# Minibinder designs against troponin C

The target is troponin C, isoform 2, from Pancrustacea.

Target sequence: MDNIDEDLTPEQIAVLQKAFNSFDHQKTGSIPTEMVADILRLMGQPFDRQILDELIDEVDEDKSGRLEFEEFVQLAAKFIVEEDDEAMQKELREAFRLYDKQGNGYIPTSCLKEILKELDDQLTEQELDIMIEEIDSDGSGTVDFDEFMEMMTGE

Starting binder sequence: SSAERVLRRLERLLEEFSGVEDDETLRRAKRFARIAIRKYEEYKDSGDRRTRAKALLFLYFAFQLLVEAAERAQ

This is the structural model for those sequences.
Amino acid sequence: MDNIDEDLTPEQIAVLQKAFNSFDHQKTGSIPTEMVADILRLMGQPFDRQILDELIDEVDEDKSGRLEFEEFVQLAAKFIVEEDDEAMQKELREAFRLYDKQGNGYIPTSCLKEILKELDDQLTEQELDIMIEEIDSDGSGTVDFDEFMEMMTGE
Amino acid sequence: SSAERVLRRLERLLEEFSGVEDDETLRRAKRFARIAIRKYEEYKDSGDRRTRAKALLFLYFAFQLLVEAAERAQ
């Protein structure tokens, strides 16, 4: 990515492309400008509606009421908060503490298995066991914070 | 699938909170929700089980934080 003003990674561009395509149902290469807010909400990006509307007016110079992908990326880049690894680790530490309220320093793998099963009831027991094995790499039956962090942030 | 249904519910909840004043809990919830959506889309392309697990766990934390944010807004 050569445009330094946008500071977007290829991964971020790919996410934006998928979001754009999901709203470009007829594959016209453009989306209505009023869809930008919905896309930003889906991406979890903070925005002020008045500021967004003003920026939409600036980007939609032709007043067409539609944005092509490049215009959408240019606009979205102003609202995408760059992820800070330190901030992410801090937030995950707080999330871990919400579910380790007793301060044991770990979450039982059975608890994580129940969470995964509740969120996706089509997972088979075998699929759940494979997922837990990938999270609990040393097979201890618990996931401490370091293992949790590595699973959530690692590749 | 149930995961897609849960993600769609998450998207609707985020829309309901779009006009609410952000506090630290709501900002965390929105950030985790964004990551969950991104990881789920990556899973759909790759089929990678580790990525699906990441997506579901971020989704879980986003929902829990949204519930907490809603309780504090009262």

Every structure and binding outcome here is a computed prediction, with no measurement behind it.

1. The change I35→V shortens a side chain in the binder's second helix that rests against target M88. Predicted affinity is about the same, and the starting design remains the parent sequence. V35 lies against target E83 instead, while binder F32 picks up the contact with M88, which may make up for the lost methyl group.

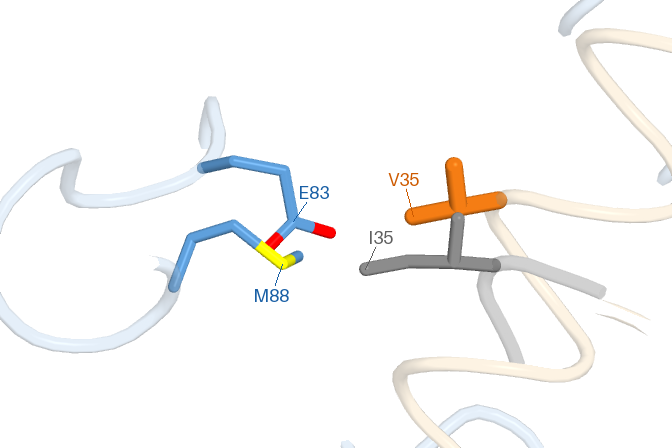
I35→V near target E83 and M88, with the old side chain in gray, the new one in orange and target residues in blue. Throughout, dashed lines are the polar contacts of just the one model drawn; the discussion ignores those that don't recur across predictions.

2. R5→K alters a residue in the binder's first helix that only grazes target D121. The design is predicted to bind about as tightly as the parent sequence and is set aside. K5 makes no lasting contact with the target. Exchanging one positive side chain for another at so marginal a position probably matters little.

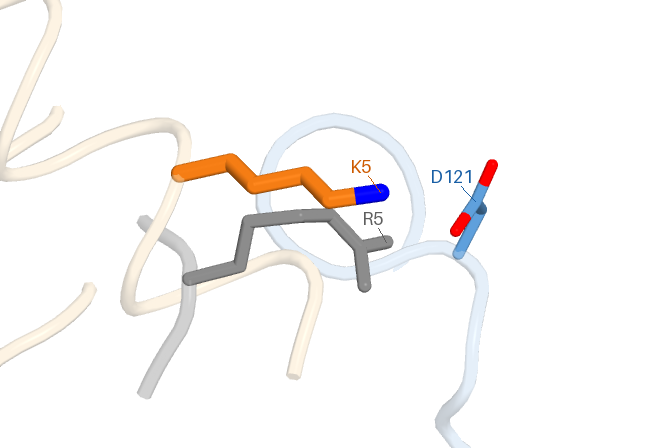
R5→K beside target D121.

3. R49→E reverses a charge in the binder's third helix, where the arginine touches target I130 and forms a salt bridge with E134. Predicted affinity holds steady, so the parent sequence stays. The glutamate loses the bridge and sits near the like charge of target E127, but it lies against I130 and M131. That packing may offset the less suitable charge.

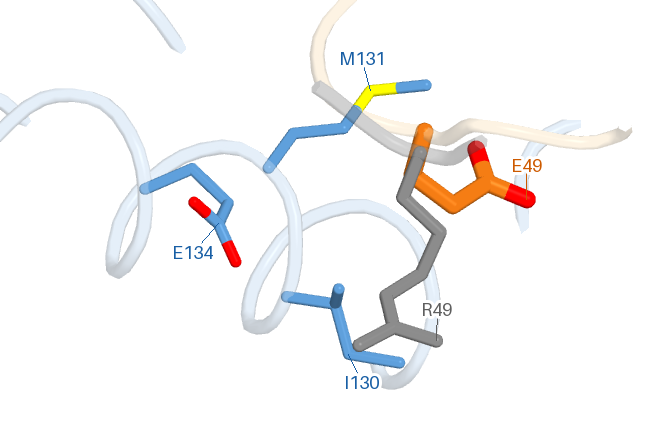
R49→E with target I130, M131 and E134.

4. R31→I and R34→E replace two arginines in the second helix. Binder R31 forms a salt bridge with target E91, while R34 bridges to target E83 and touches G44 and Q45. Predicted affinity falls, and both changes are dropped. The model cannot place this binder reliably, so its contacts are unknown. Removing positive charge and adding negative charge opposite an acidic patch is a plausible cause, though the two changes cannot be separated.

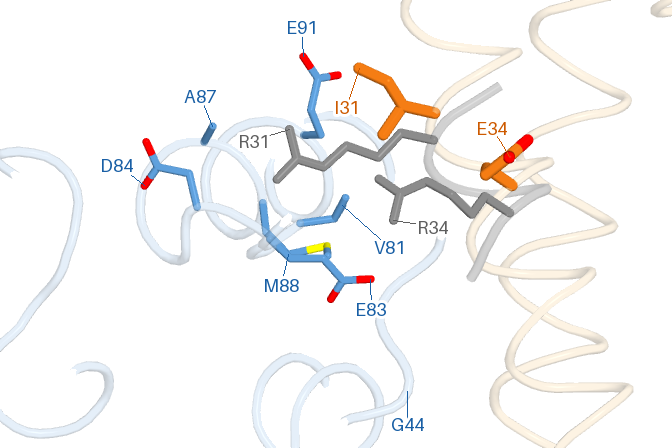
R31→I and R34→E with nearby target residues, including E83, M88 and E91.

5. E11→L and E41→K replace glutamates in the first and second helices that just brush target L42 and K18, respectively. The design is predicted to bind more weakly and is discarded. It has no dependable bound arrangement. A lysine at binder position 41 might repel target K18, but the leucine could equally be responsible.

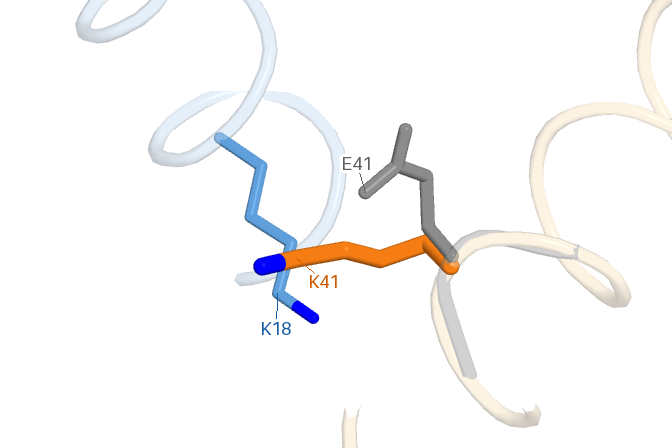
E41→K beside target K18, with the variant laid onto the earlier design's pose.

6. R28→K changes a second-helix residue that leans on target E91, and F61→P removes a third-helix ring lying among target A95, Y99, F148 and M152. Predicted affinity rises sharply, and this design becomes the parent sequence. K28 keeps the E91 contact and adds a salt bridge to target E94. P61 touches only target A95 and Y99, but binder L57 now rests against Y99 and hydrogen-bonds to it through its backbone. Proline usually disrupts a helix, yet here its small size and lack of an amide hydrogen may let Y99 approach the L57 carbonyl. Neither change can be credited alone.

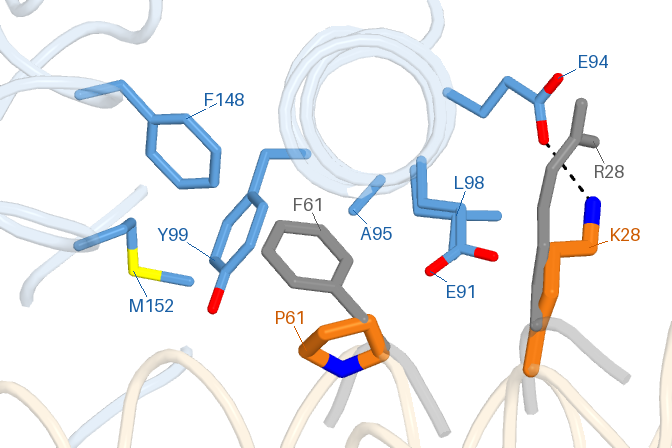
F61→P and R28→K with target residues including E91, E94, A95 and Y99.

7. S1→P alters the binder's first residue, which has no regular partner on the target, and R50→M replaces a third-helix arginine that now touches target M151. The design is predicted to bind more tightly, and both changes carry forward. The binder shifts on the target: P1 makes a backbone-to-backbone hydrogen bond with target D121, and M50 settles against target E134 and I135. Methionine may suit this partly nonpolar surface and proline may steady the chain's end, but their separate shares are unknown.

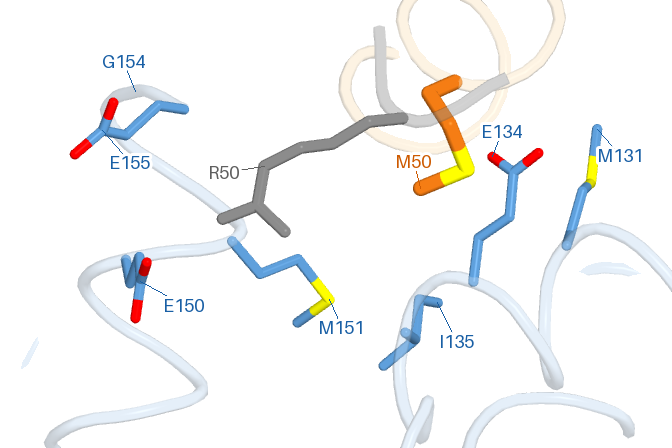
R50→M with target residues including E134, I135 and M151.

8. E41→I replaces a second-helix glutamate that makes no persistent target contact in the parent sequence. Predicted affinity rises, and the change joins the parent sequence. I41 lies against target K18, and at the far end of the interface the backbone of binder A3 gains a hydrogen bond to target D120. Lysine has a long hydrocarbon stem, so a nonpolar neighbor can plausibly pack there where the glutamate found no steady partner.

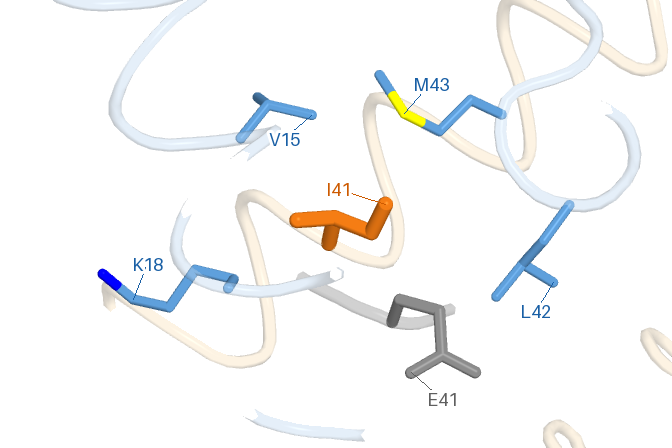
E41→I with target V15, K18, L42 and M43.

9. R49→L and Y60→W both lie in the third helix. Binder R49 touches target I130 and M131 and bridges to E134. Binder Y60 sits among target L98, Y99, I115 and L119, hydrogen-bonding to K101 and the L98 backbone. This design is predicted to bind more weakly and is not kept. L49 retains its packing without the bridge, and W60 keeps the same nonpolar neighbors without either hydrogen bond. Binder P1 and A3 also lose their backbone hydrogen bonds. Since design 3 tolerates losing the bridge, the missing tyrosine hydroxyl is the likelier cause, although it is not tested alone.

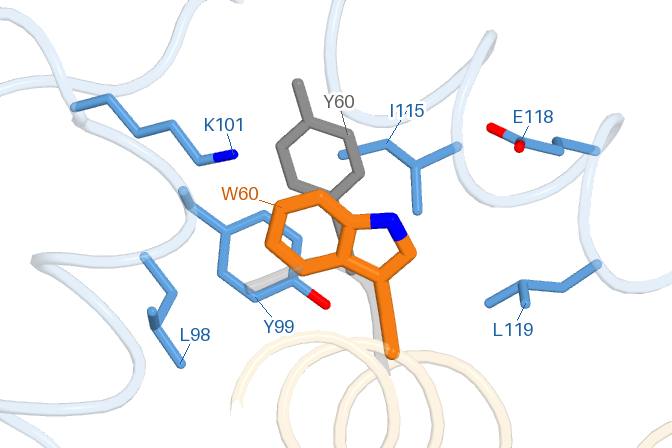
Y60→W with target residues including L98, Y99, K101 and L119.

10. S2→T changes a residue near the binder's N-terminus that skims target L119 through Q122, and A53→L enlarges a third-helix residue facing target M131. Predicted affinity falls steeply, and the parent sequence stands. T2 hydrogen-bonds to target D121, and L53 reaches target L116 and I135 as well as M131. However, binder P1 and A3 lose their backbone hydrogen bonds, and binder V6 leaves target L119. Either the bulkier leucine or the branched threonine could be displacing the binder's N-terminal end.

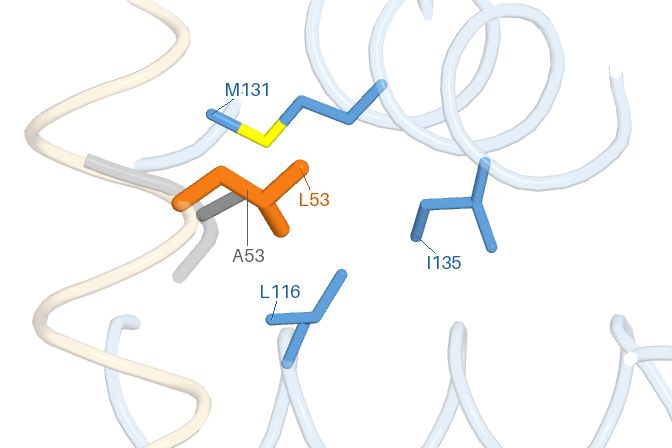
A53→L with target L116, M131 and I135.

11. K28→Y and I35→Y put aromatic rings on the second helix, where binder K28 touches target E91 and bridges to E94, and binder I35 rests on target M88. Predicted affinity falls, so neither is retained. Y28 lies along both target glutamates but cannot form a salt bridge. Y35 touches target V81 and M88 and hydrogen-bonds to E91, while binder R31 and F32 lose contact with target M88 and L92, respectively. The lost charge pair or crowding by the rings may outweigh the new contacts.

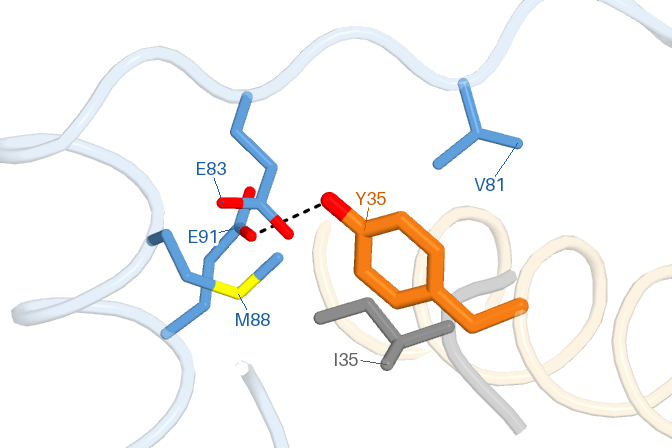
I35→Y with target V81, E83, M88 and E91.

12. R34→K and R52→K shorten two basic side chains. Binder R34 touches target G44 and bridges to E83, while binder R52, in the third helix, bridges to target D120 and E127 and lies against L123 and M131. Predicted affinity is essentially unchanged, and the parent sequence is kept. K34 touches target G44 and P46 without the E83 bridge, and K52 holds only D120 and L123. The contacts do not explain why these losses cost so little.

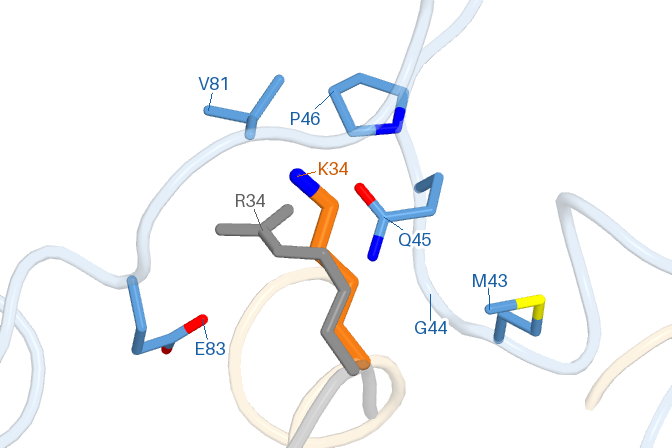
R34→K with target residues including G44, P46 and E83.

13. I41→M replaces the isoleucine lying against target K18, and A53→L again enlarges the alanine facing target M131. The pair is predicted to bind more weakly and is dropped. M41 leaves K18 and only grazes target R41, while L53 again meets target L116, M131 and I135. Both designs with L53 fare poorly, which suggests limited room there, but the lost K18 contact could also contribute.

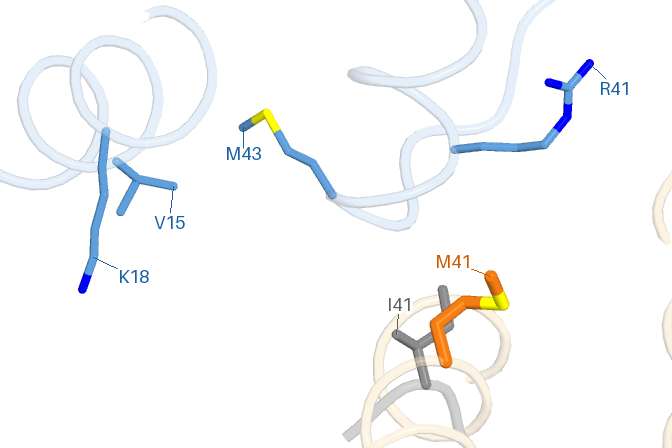
I41→M with target V15, K18, R41 and M43.

14. R34→K replaces the arginine that meets target G44 and E83, and M50→R restores arginine where methionine rests on target E134 and I135. Predicted affinity falls by a large margin, and the design is discarded. K34 now has different target partners, bridging to D7, touching K78 and hydrogen-bonding to the A77 backbone. R50 returns to target M151, and the N-terminal contacts of binder P1, A3 and V6 with target D121, D120 and L119 are lost. This fits a useful role for M50, though the lysine may share responsibility.

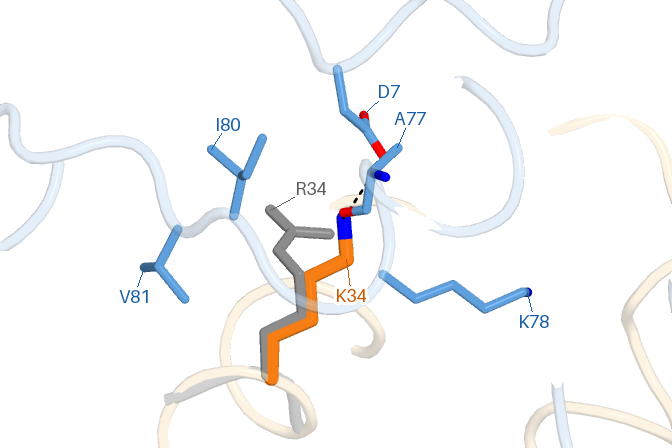
R34→K with target residues including D7, A77 and K78, with the old binder laid onto the new pose.

15. E15→R reverses a first-helix charge that forms a salt bridge with target R41, and R52→K shortens the arginine bridging target D120 and E127. The design is predicted to bind about as well as the parent sequence, which stays in place. R15 finds no stable partner. K52 loses target E127 but keeps D120, L123 and M131. Together with design 12, this suggests that lysine can serve at position 52, and the bridge from binder E15 appears dispensable.

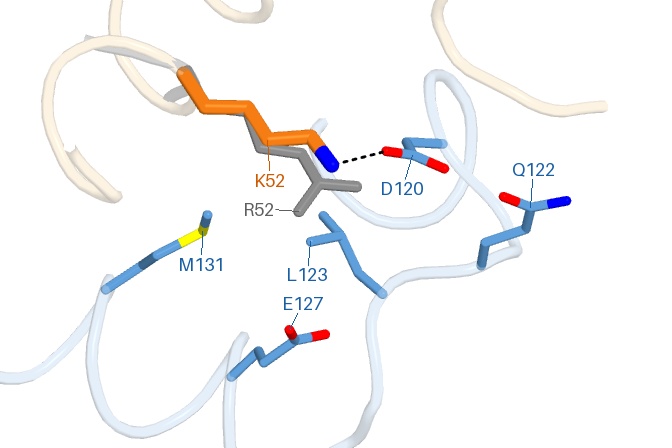
R52→K with target D120, Q122, L123, E127 and M131.

16. S2→T alters the serine that skims the target loop around D121, and I37→H replaces a second-helix isoleucine resting on target L42. Predicted affinity falls, and the parent sequence is unchanged. T2 touches target Q122, H37 meets target F79 instead of L42, and binder A3 loses its hold on target D120. Histidine may be too polar to replace isoleucine here, but both designs with T2 also lose the A3 hydrogen bond, so either change could matter.

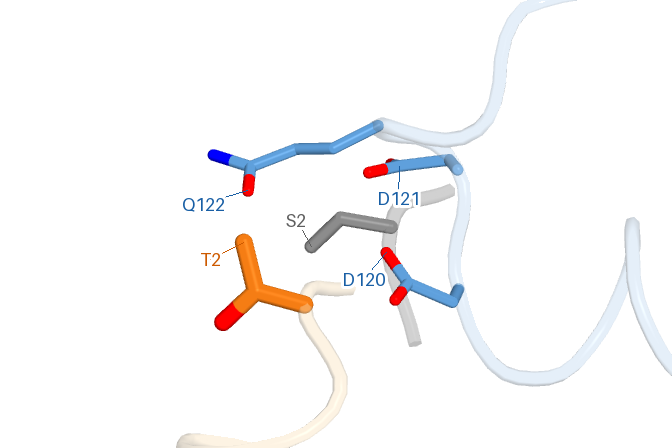
S2→T with target D120, D121 and Q122.

17. R34→K is made alone, replacing the arginine that touches target G44 and bridges to E83. The binder is predicted to bind more weakly, so the arginine stays. K34 touches target V81 and hydrogen-bonds to the A77 backbone, and binder A3 loses its hydrogen bond to target D120. No design with K34 keeps the E83 bridge, which suggests that it needs arginine's longer reach and broader charged group. Design 12 shows no net cost, however, so the penalty seems to depend on context.

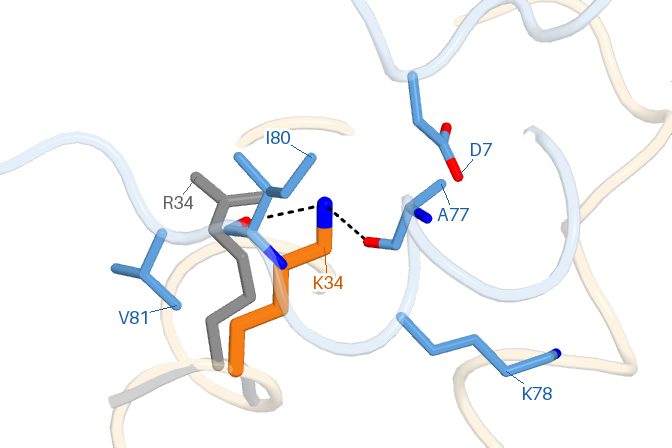
R34→K with target residues including A77 and V81, with the old binder laid onto the new pose.

18. P1→R replaces the proline whose backbone hydrogen-bonds to target D121, and L65→A trims a third-helix leucine that touches target L98. Predicted affinity falls a long way, and both changes are left behind. R1 preserves the backbone bond, but A65 no longer reaches the target. Binder A3 loses its hydrogen bond to target D120, V6 leaves target L119, and R52 loses its bridge to target E127. Lost nonpolar packing at L98 and a more flexible N-terminus are both plausible causes.

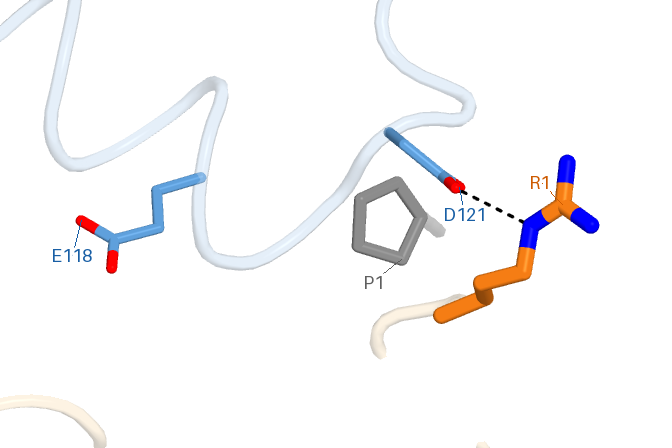
P1→R with target E118 and D121.

19. E24→A removes a second-helix charge close to the like charge of target E94, and A53→F puts a ring in place of the alanine facing target M131. The design is predicted to bind much more weakly and is not adopted. A24 makes no consistent contact. F53 presses against target L116 and M131, while binder A3 loses its hydrogen bond to target D120 and binder Q64 leaves target L98. Relieving a repulsion should not hurt in itself, so crowding at position 53 is the likelier cause. All the larger residues tried there accompany a fall, though always alongside another change.

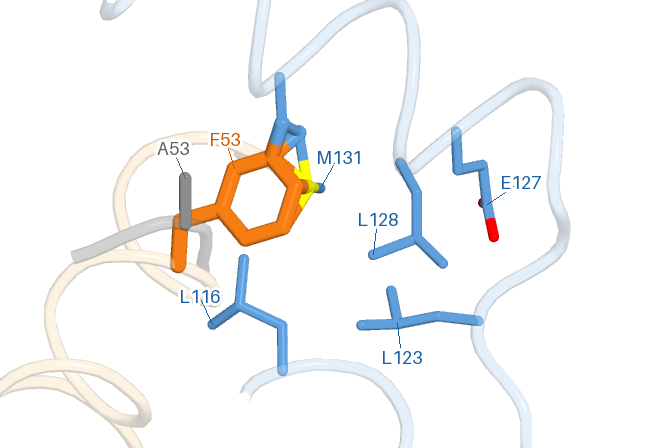
A53→F with target residues including L116, L123 and M131.

The best design overall is design 8, which carries S1→P, R28→K, E41→I, R50→M and F61→P. It is predicted to bind much more tightly than the starting design, and its interface is modelled with confidence.

Final binder sequence: PSAERVLRRLERLLEEFSGVEDDETLRKAKRFARIAIRKYIEYKDSGDRMTRAKALLFLYPAFQLLVEAAERAQ

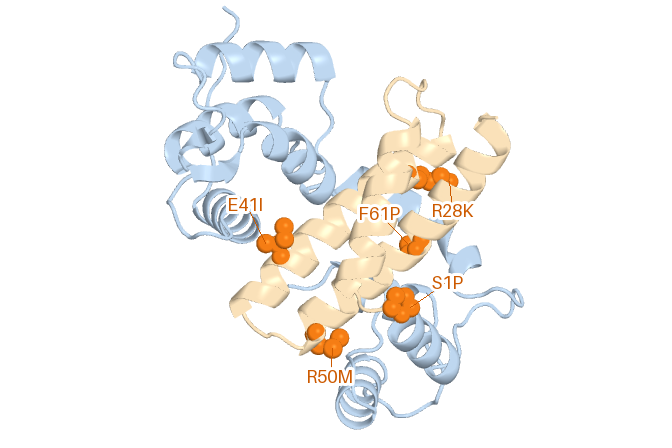
The final complex, with the target in pale blue, the binder in pale orange and side chains that differ from the start as orange spheres.

The predictions favor a binder whose third helix lays nonpolar side chains against the target's C-terminal half. Binder L56, L57 and F58 cover target residues including L116, L119, M151 and M152, although these positions are not varied. Around them, the favored residues are methionine at 50 against target I135, a small alanine at 53 against target M131, tyrosine at 60 with its hydrogen bonds, and leucine at 65 against target L98. Proline at 61 with lysine at 28 gives the largest predicted gain. Most of these preferences rest on paired changes.

On the second helix, the predictions favor positive side chains at 28, 31 and 34 facing target E94, E91 and E83, with arginine preferred at 34. Compact nonpolar residues suit 35, 37 and 41, and isoleucine at 41 is the only gain traced to a single change. Binder positions 5, 15, 49 and 52 appear more tolerant.

The models argue against bulk at 53, tyrosines at 28 and 35 together, and stripping positive charge from the second helix. They also favor keeping the binder's N-terminus seated on target L119 to D121, since many designs with lower predicted affinity lose contacts there even while gaining others.